# Editing a nanobody against a Streptomyces YCII-related protein

An arginine stood out at this site, a long, positively charged side chain set between two histidines on a strand. It belonged to the target, a YCII-related domain-containing protein from Streptomyces, and the binder was a 112-residue nanobody. No assay was run: the structures and all effects on binding were predicted by a model.

Target sequence: MRLVYVAMTCKAAKPVTDPEVVNSALRWADHEHGALEHARIHMSRTGACAVLFINSRAPADAQDYCRKLVIQALDGEPALAGWSLSECTPLPSL

Starting nanobody: EVQLVESGGGLVQAGGSLRLSCVASGIDIDELVVAWYRQPPGNERDWVATIVDDKTRYADSVKGRFTVSRDNAKNTLYLQMNSLEPEDTATYYCWDPLFNIWGQGTLVTVSS

The two are predicted to dock like this:
């Protein structure tokens, strides 16, 4: 199990506060591979951060996969318009 | 305001045991992704153990000797260290990547 930290920022005055909006967008973006086992998401006033749990169905480079996954998720969810990926960092594996 | 505070370090003889604590404030410990790291004198920080959703992982050098556990009632993460060796001498840190927060560290010294 590979872990990747991601941070997302939003410039909107009233950002989304429900982590399920982010989780659903990530699940949708992961539809081709089904590699996202779990996401631990924390919402903030300026966006969100998460730890993504990536199984072996993803391509070998989990950091690159998660970067693309988050970008696709943010583009595909109208409620997250104006959000952008600000950090993507690999963590020690499980 | 999320903070992590380590404690429980000290001097111990080789073969001994020690339990470290990491107390969280400002958020419930079960909402964190917390890892233990250590920094031996004059060396880089090395990963020791991680706990997420009750799943635990350990560095090869500590497997079978160290155990991470969580007490939600006390908002505390524990690192039980058994069969300590001089090579385990380090400052031990807890870290939460979600908030990018490190504790101040607690020193463990293992004498032969």
């Amino acid at each position: 199990m590979r872990l990747v930290y991601v941070a997302m920022t939003c410039k909107a005055a009233k950002p989304v506060t429900d982590p399920e909006v982010v989780n659903s967008a990530l699940r949708w973006a992961d539809h081709e591979h089904g590699a996202l086992e779990h996401a631990r998401i924390h919402m903030s006033r300026t966006g969100a951060c998460a730890v993504l749990f990536i199984n072996s169905r993803a391509p070998a480079d989990a950091q690159d996969y998660c970067r693309k996954l988050v970008i696709q998720a943010l583009d595909g969810e109208p409620a997250l318009a104006g959000w952008s990926l600000s950090e993507c960092t690999p963590l020690p594996s499980l | 305001e999320v903070q992590l505070v380590e404690s429980g370090g000290g001097l111990v003889q080789a073969g001994g045991s020690l339990r470290l604590s990491c107390v969280a404030s400002g958020i419930d410990i079960d909402e964190l992704v917390v890892a233990w790291y250590r920094q031996p004198p004059g060396n880089e920080r090395d990963w020791v153990a991680t706990i997420v959703d009750d799943k635990t992982r350990y560095a090869d050098s500590v497997k079978g000797r160290f155990t991470v556990s969580r007490d939600n009632a006390k908002n505390t993460l524990y690192l039980q260290m058994n069969s300590l060796e001089p090579e385990d001498t380090a400052t031990y840190y807890c870290w939460d990547p979600l908030f990018n927060i490190w504790g101040q560290g607690t020193l463990v010294t293992v004498s032969s």

Numbering runs sequentially along each chain rather than following an antibody scheme.

At the start, that arginine, the target's Arg40, formed a salt bridge with the binder's Asp53, hydrogen-bonded to its Asp30 backbone and lay against its Val33. The binder's CDR3 loop covered nearby strands, while its framework and CDR2 reached the target's loop residues Pro92 and Leu94.

## Round 1: D30E and L98A

For D30E with L98A, the predicted verdict was unfavorable, and both were dropped. In CDR1, Asp30 had hydrogen-bonded through its backbone to the target's Arg40; in CDR3, Leu98 had rested on the target's Cys49, Ala50 and Val51. The variant could not be placed confidently. Shrinking leucine plausibly removed nonpolar contact, but the edits were not tested apart.

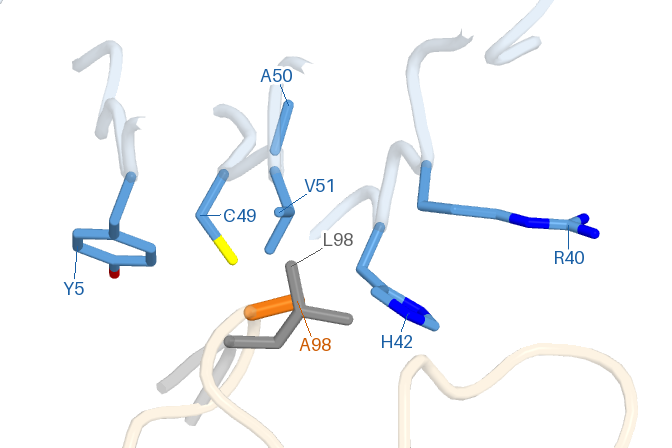
L98A near the target's Cys49, Ala50 and Val51, with the old side chain gray, the new one orange and target residues blue. The close-ups each come from a single predicted structure, whose polar contacts are dashed; the discussion ignores those that don't recur across predictions.

## Round 2: N100R

N100R was predicted to help binding and was carried forward. Asn100 in CDR3 had made no consistent contact, whereas arginine lay against the target's Tyr5 and formed a salt bridge with its Glu87. Arginine's length and flat, charged tip probably suited this pairing of ring and acid. The binder's Tyr37 also gained a hydrogen bond to the target's Pro92 backbone.

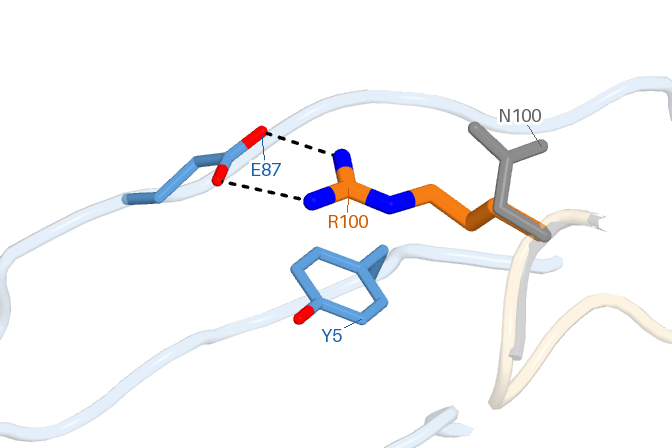
N100R beside the target's Tyr5 and Glu87, with the old binder laid onto the new pose.

## Round 3: V52I and F99W

V52I with F99W came out computationally about equal to the best design so far, so neither was kept. Isoleucine in CDR2 touched the target's His38 and Phe53, as valine had, and tryptophan in CDR3 took over phenylalanine's contact with the target's His42. Both edits added bulk of a similar kind without finding new partners.

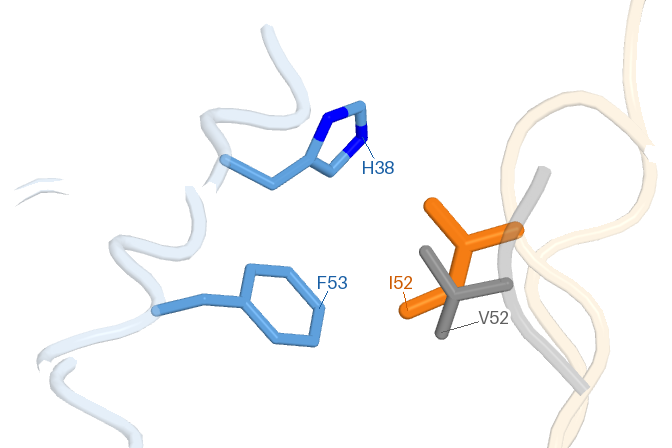
V52I beside the target's His38 and Phe53.

## Round 4: L32A and V52W

L32A and V52W together strengthened predicted binding, and both were retained. Position 32 in CDR1 only grazed the target's Arg40, before and after. Trp52 kept valine's contacts with the target's His38 and Phe53 and extended to its Leu94, although the binder's Tyr37 lost its hydrogen bonds to the target's Pro92 and Ser93 backbone. A broad ring spanning strand and loop may have helped, but neither edit could be credited alone.

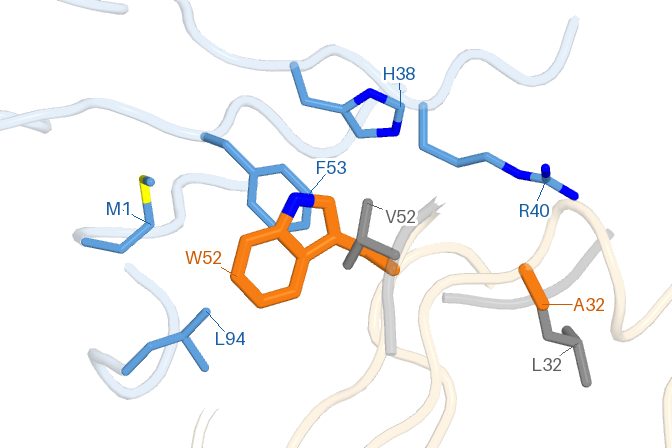
V52W and L32A near the target's His38, Arg40, Phe53 and Leu94.

## Round 5: P97M

P97M left modelled binding essentially unchanged and was not adopted. Pro97 in CDR3 had sat on the target's Val51; the longer methionine met its Leu3 instead, and the binder's Asp53 settled against the target's His38. This looked like an even exchange of nonpolar partners.

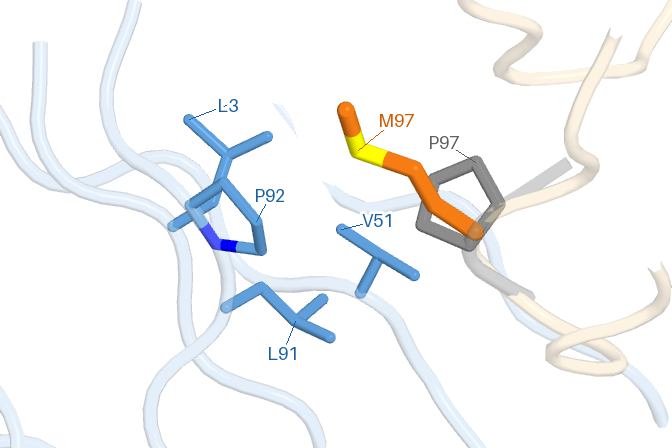
P97M near the target's Leu3 and Val51.

## Round 6: F99M

The computed verdict on F99M was unfavorable, so the binder kept Phe99. Both side chains touched the target's His42, and the contact partners alone did not explain the difference. A rigid aromatic ring may lie against histidine better than a flexible chain, which would also fit the tolerance of tryptophan in round 3.

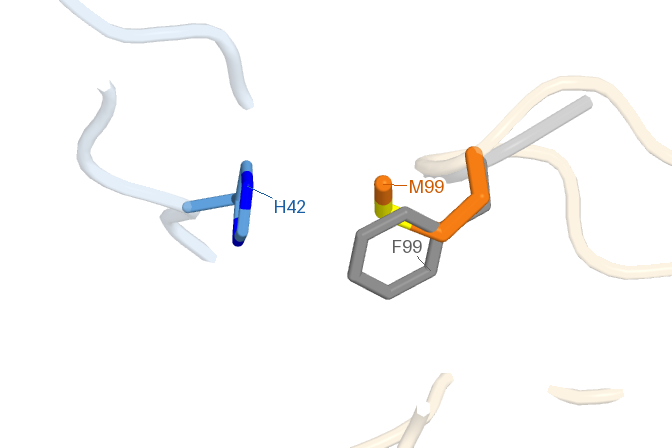
F99M beside the target's His42.

## Round 7: V33N and F99N

V33N with F99N was expected to hinder binding severely, and the pair was discarded. Val33 in CDR1 had nestled against the target's Arg40 and Phe53, and Phe99 against its His42. With asparagine at both positions, no reliable complex emerged. Polar amides probably substituted poorly for these nonpolar surfaces, though either edit could have been responsible.

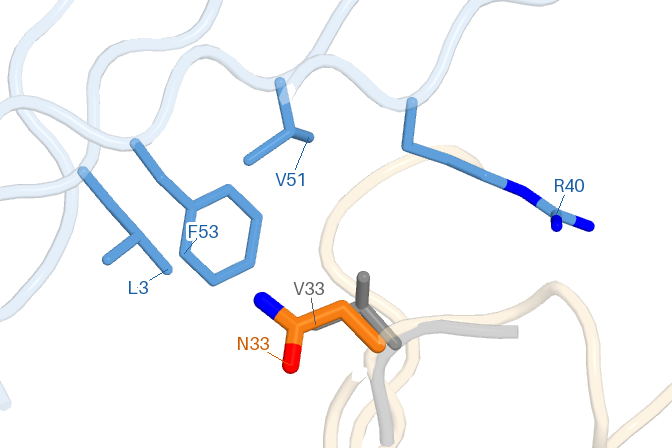
V33N near the target's Arg40 and Phe53, with the variant laid onto the earlier design's pose.

## Round 8: A32G

A32G fared worse in prediction than the best design so far, and alanine stayed. Either residue merely brushed the target's Arg40, so the contacts offered no explanation. Glycine's extra backbone freedom may have loosened CDR1.

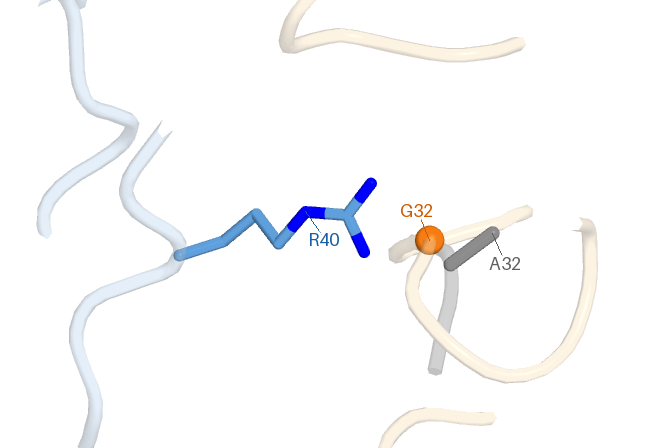
A32G near the target's Arg40.

## Round 9: R57L

R57L left predicted binding about where it was and was set aside. Arg57 in CDR2 had skimmed the target's Met1 and Leu94, while leucine sat more fully against Leu94. Pairing two leucines made chemical sense, but this contact apparently added little.

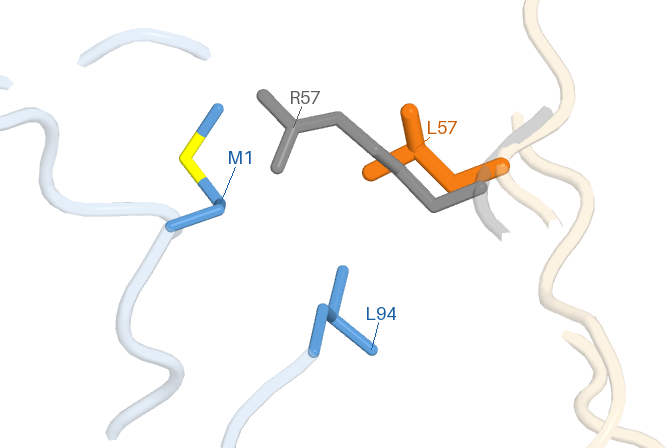
R57L near the target's Met1 and Leu94.

## Round 10: R100S

R100S weakened modelled binding and was rejected. The binder's Arg100 had both lain against and hydrogen-bonded to the target's Tyr5, besides pairing with its Glu87. Serine held no lasting contact. Like the original asparagine, it was uncharged and probably too short to serve this patch.

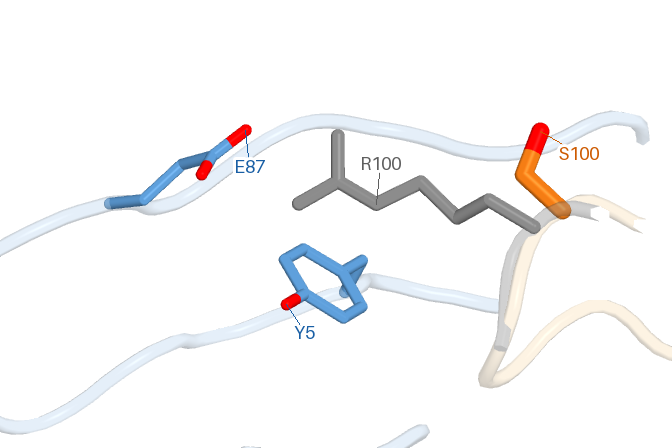
R100S near the target's Tyr5 and Glu87.

## Round 11: P97V

For P97V, the predicted verdict was favorable, and it joined the best design so far. Valine kept proline's contact with the target's Val51. Around it, the binder's Leu98 gained the target's Tyr5 and its Asp53 packed against the target's His38, while its Trp95 left the target's Leu91. Methionine had also released proline's backbone constraint, without benefit, so valine's compact, branched shape may have been what seated CDR3 better.

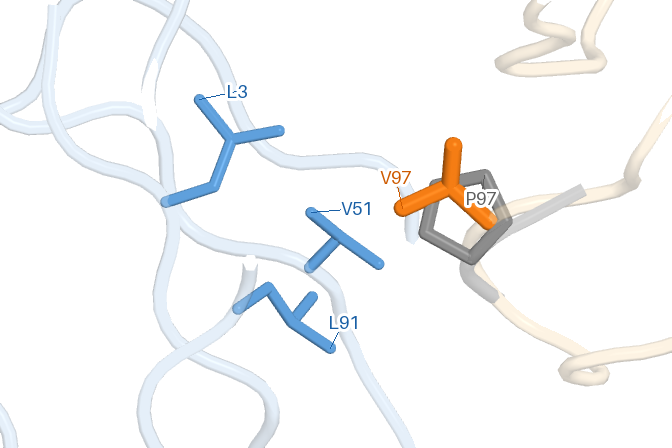
P97V near the target's Leu3, Val51 and Leu91.

## Round 12: A32G

A32G, now tried alongside Val97, was predicted to hinder binding and was left out. As in round 8, position 32 made only glancing contact with the target's Arg40 in either form. The repeat was consistent with an effect on the loop's own shape.

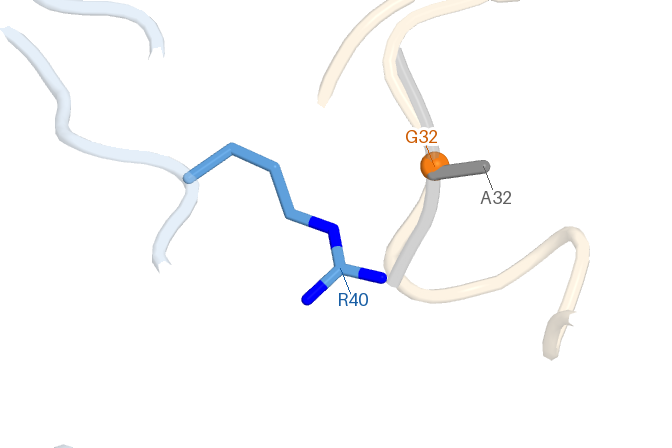
A32G beside the target's Arg40.

## Round 13: R100K

R100K was computed to be far worse than the best design so far, and arginine remained. Lysine preserved both the contact with the target's Tyr5 and the salt bridge to its Glu87. Elsewhere, the binder's Asp53 came off the target's His38, and its Leu98 off the target's Arg40. The local contacts did not explain so large a drop; arginine's flat guanidinium group may have positioned the loop in a way lysine's amine could not.

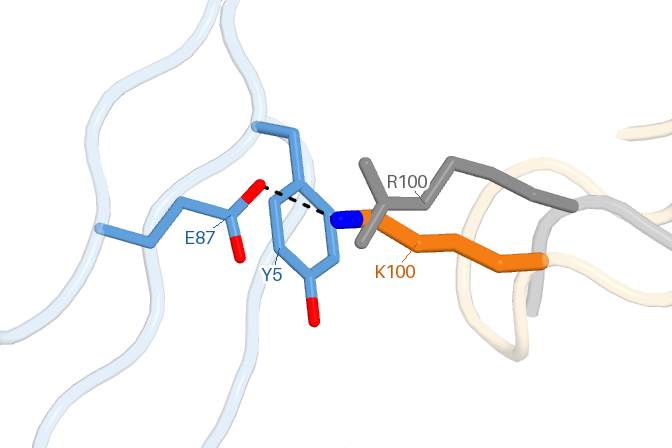
R100K beside the target's Tyr5 and Glu87.

## Round 14: L98G

L98G sharply weakened predicted binding and was discarded. The binder's Leu98 had been surrounded by the target's Tyr5, Arg40, Cys49, Ala50 and Val51, and with glycine the model found no convincing way to dock it. This lone edit isolated the position's importance. Removing the side chain probably vacated a largely nonpolar patch while making CDR3 floppier.

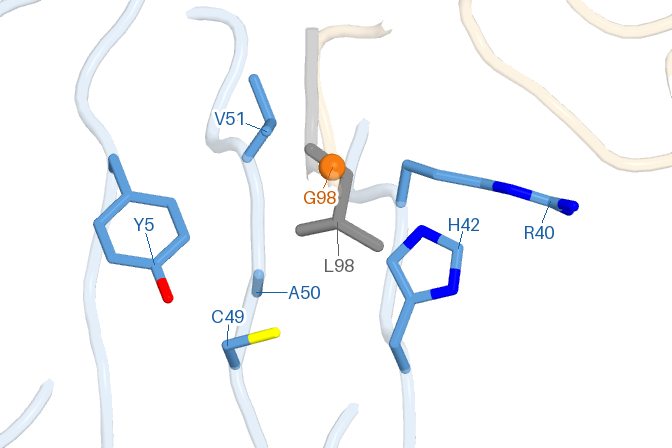
L98G among the target's Tyr5, Arg40, Cys49, Ala50 and Val51.

## Round 15: D53L and L98Y

D53L with L98Y greatly reduced expected binding, and neither was kept. Asp53 in CDR2 had rested against the target's His38, and Leu98 on the patch around its Val51; the variant's placement was too uncertain to read new contacts. Tyrosine may have been too bulky, or the loss of an acid near the target's Arg40 may have mattered.

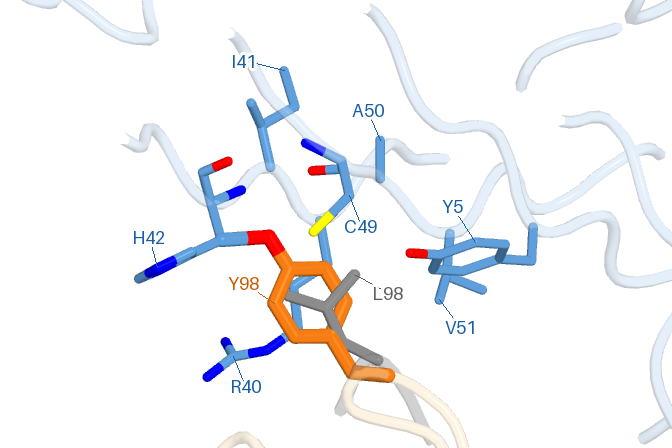
L98Y near the target's Tyr5, Arg40, Cys49 and Val51.

## Round 16: V33Y and F99Q

The modelled verdict on V33Y with F99Q was strongly unfavorable, and both were dropped. No dependable arrangement replaced the contacts of the binder's Val33 with the target's Arg40 and Phe53, or of its Phe99 with the target's His42. Tyrosine could have crowded valine's space, and glutamine lacked a ring, but their effects could not be separated.

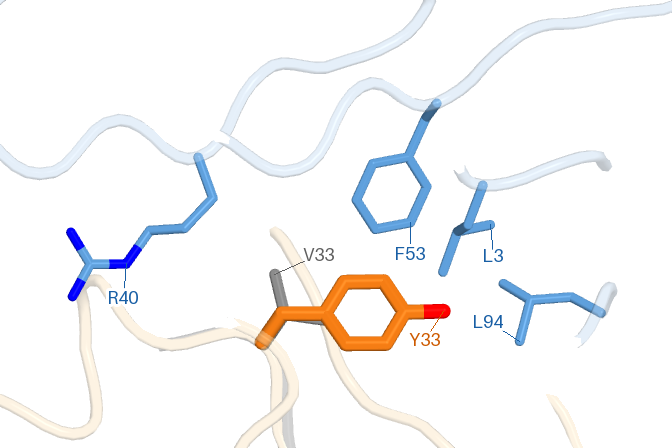
V33Y near the target's Arg40 and Phe53, with the variant laid onto the earlier design's pose.

## Round 17: I27N and L98T

I27N with L98T was predicted to hinder binding badly and was not taken forward. Ile27 in CDR1 had no regular target contact, while Leu98 had covered the patch around the target's Val51. The variant yielded no trustworthy pose. The shorter, more polar threonine was a likely culprit, though asparagine might also have disturbed CDR1.

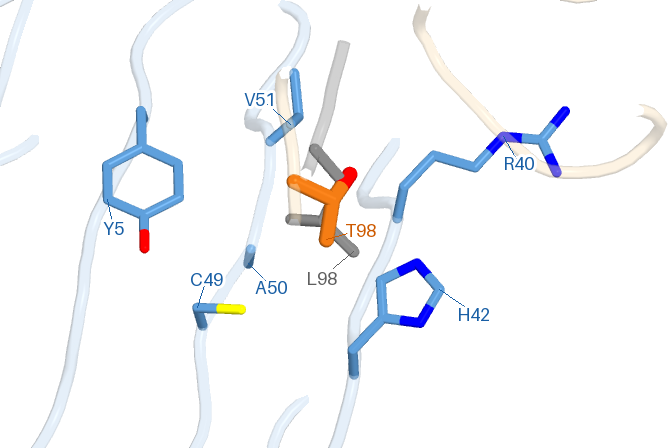
L98T near the target's Tyr5, Cys49, Ala50 and Val51.

## The final design

The best design overall came from round 11 and carried L32A, V52W, P97V and N100R. Its predicted binding was far better than the starting nanobody's, and its interface was modelled with confidence.

Final nanobody: EVQLVESGGGLVQAGGSLRLSCVASGIDIDEAVVAWYRQPPGNERDWVATIWDDKTRYADSVKGRFTVSRDNAKNTLYLQMNSLEPEDTATYYCWDVLFRIWGQGTLVTVSS

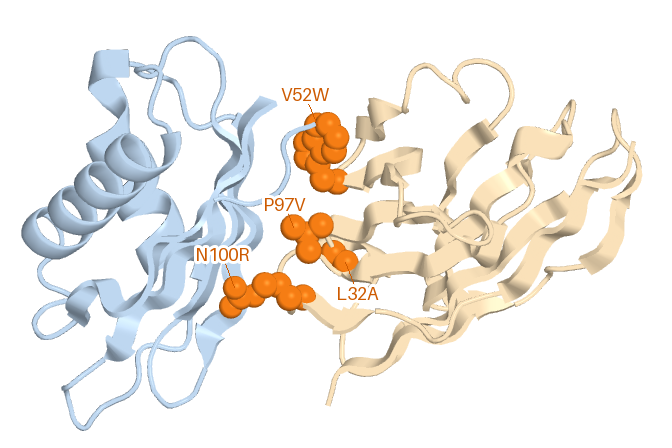
The whole final complex, with the target pale blue, the binder pale orange and side chains that differ from the start as orange spheres.

## What this target wants from a binder

The predictions favored a CDR3 fitted closely to the target's strands. That meant a compact valine at binder position 97 against the target's Val51, and leucine at 98 among its Tyr5, Arg40, Cys49, Ala50 and Val51. It also meant an aromatic ring at binder position 99 against the target's His42, and arginine at 100 spanning its Tyr5 and Glu87.

Outside CDR3, the favored design placed Trp52 across the target's His38, Phe53 and Leu94, Val33 against its Arg40 and Phe53, and Asp53 against its His38, though these choices were tested only in paired edits. The binder's Glu31 backbone hydrogen-bonded to the target's Arg40, while its Trp47 and Thr50 met the target's Leu94 and its Trp95 met the target's Pro92.

The predictions argued against glycine at binder position 32, methionine at 99, and serine or lysine at 100. Every variant that replaced the binder's Leu98 or Val33 also fared worse, although only L98G was tested alone. Above all, they favored side chains matched in shape as well as chemistry, since keeping a charge or a contact partner did not guarantee keeping predicted binding.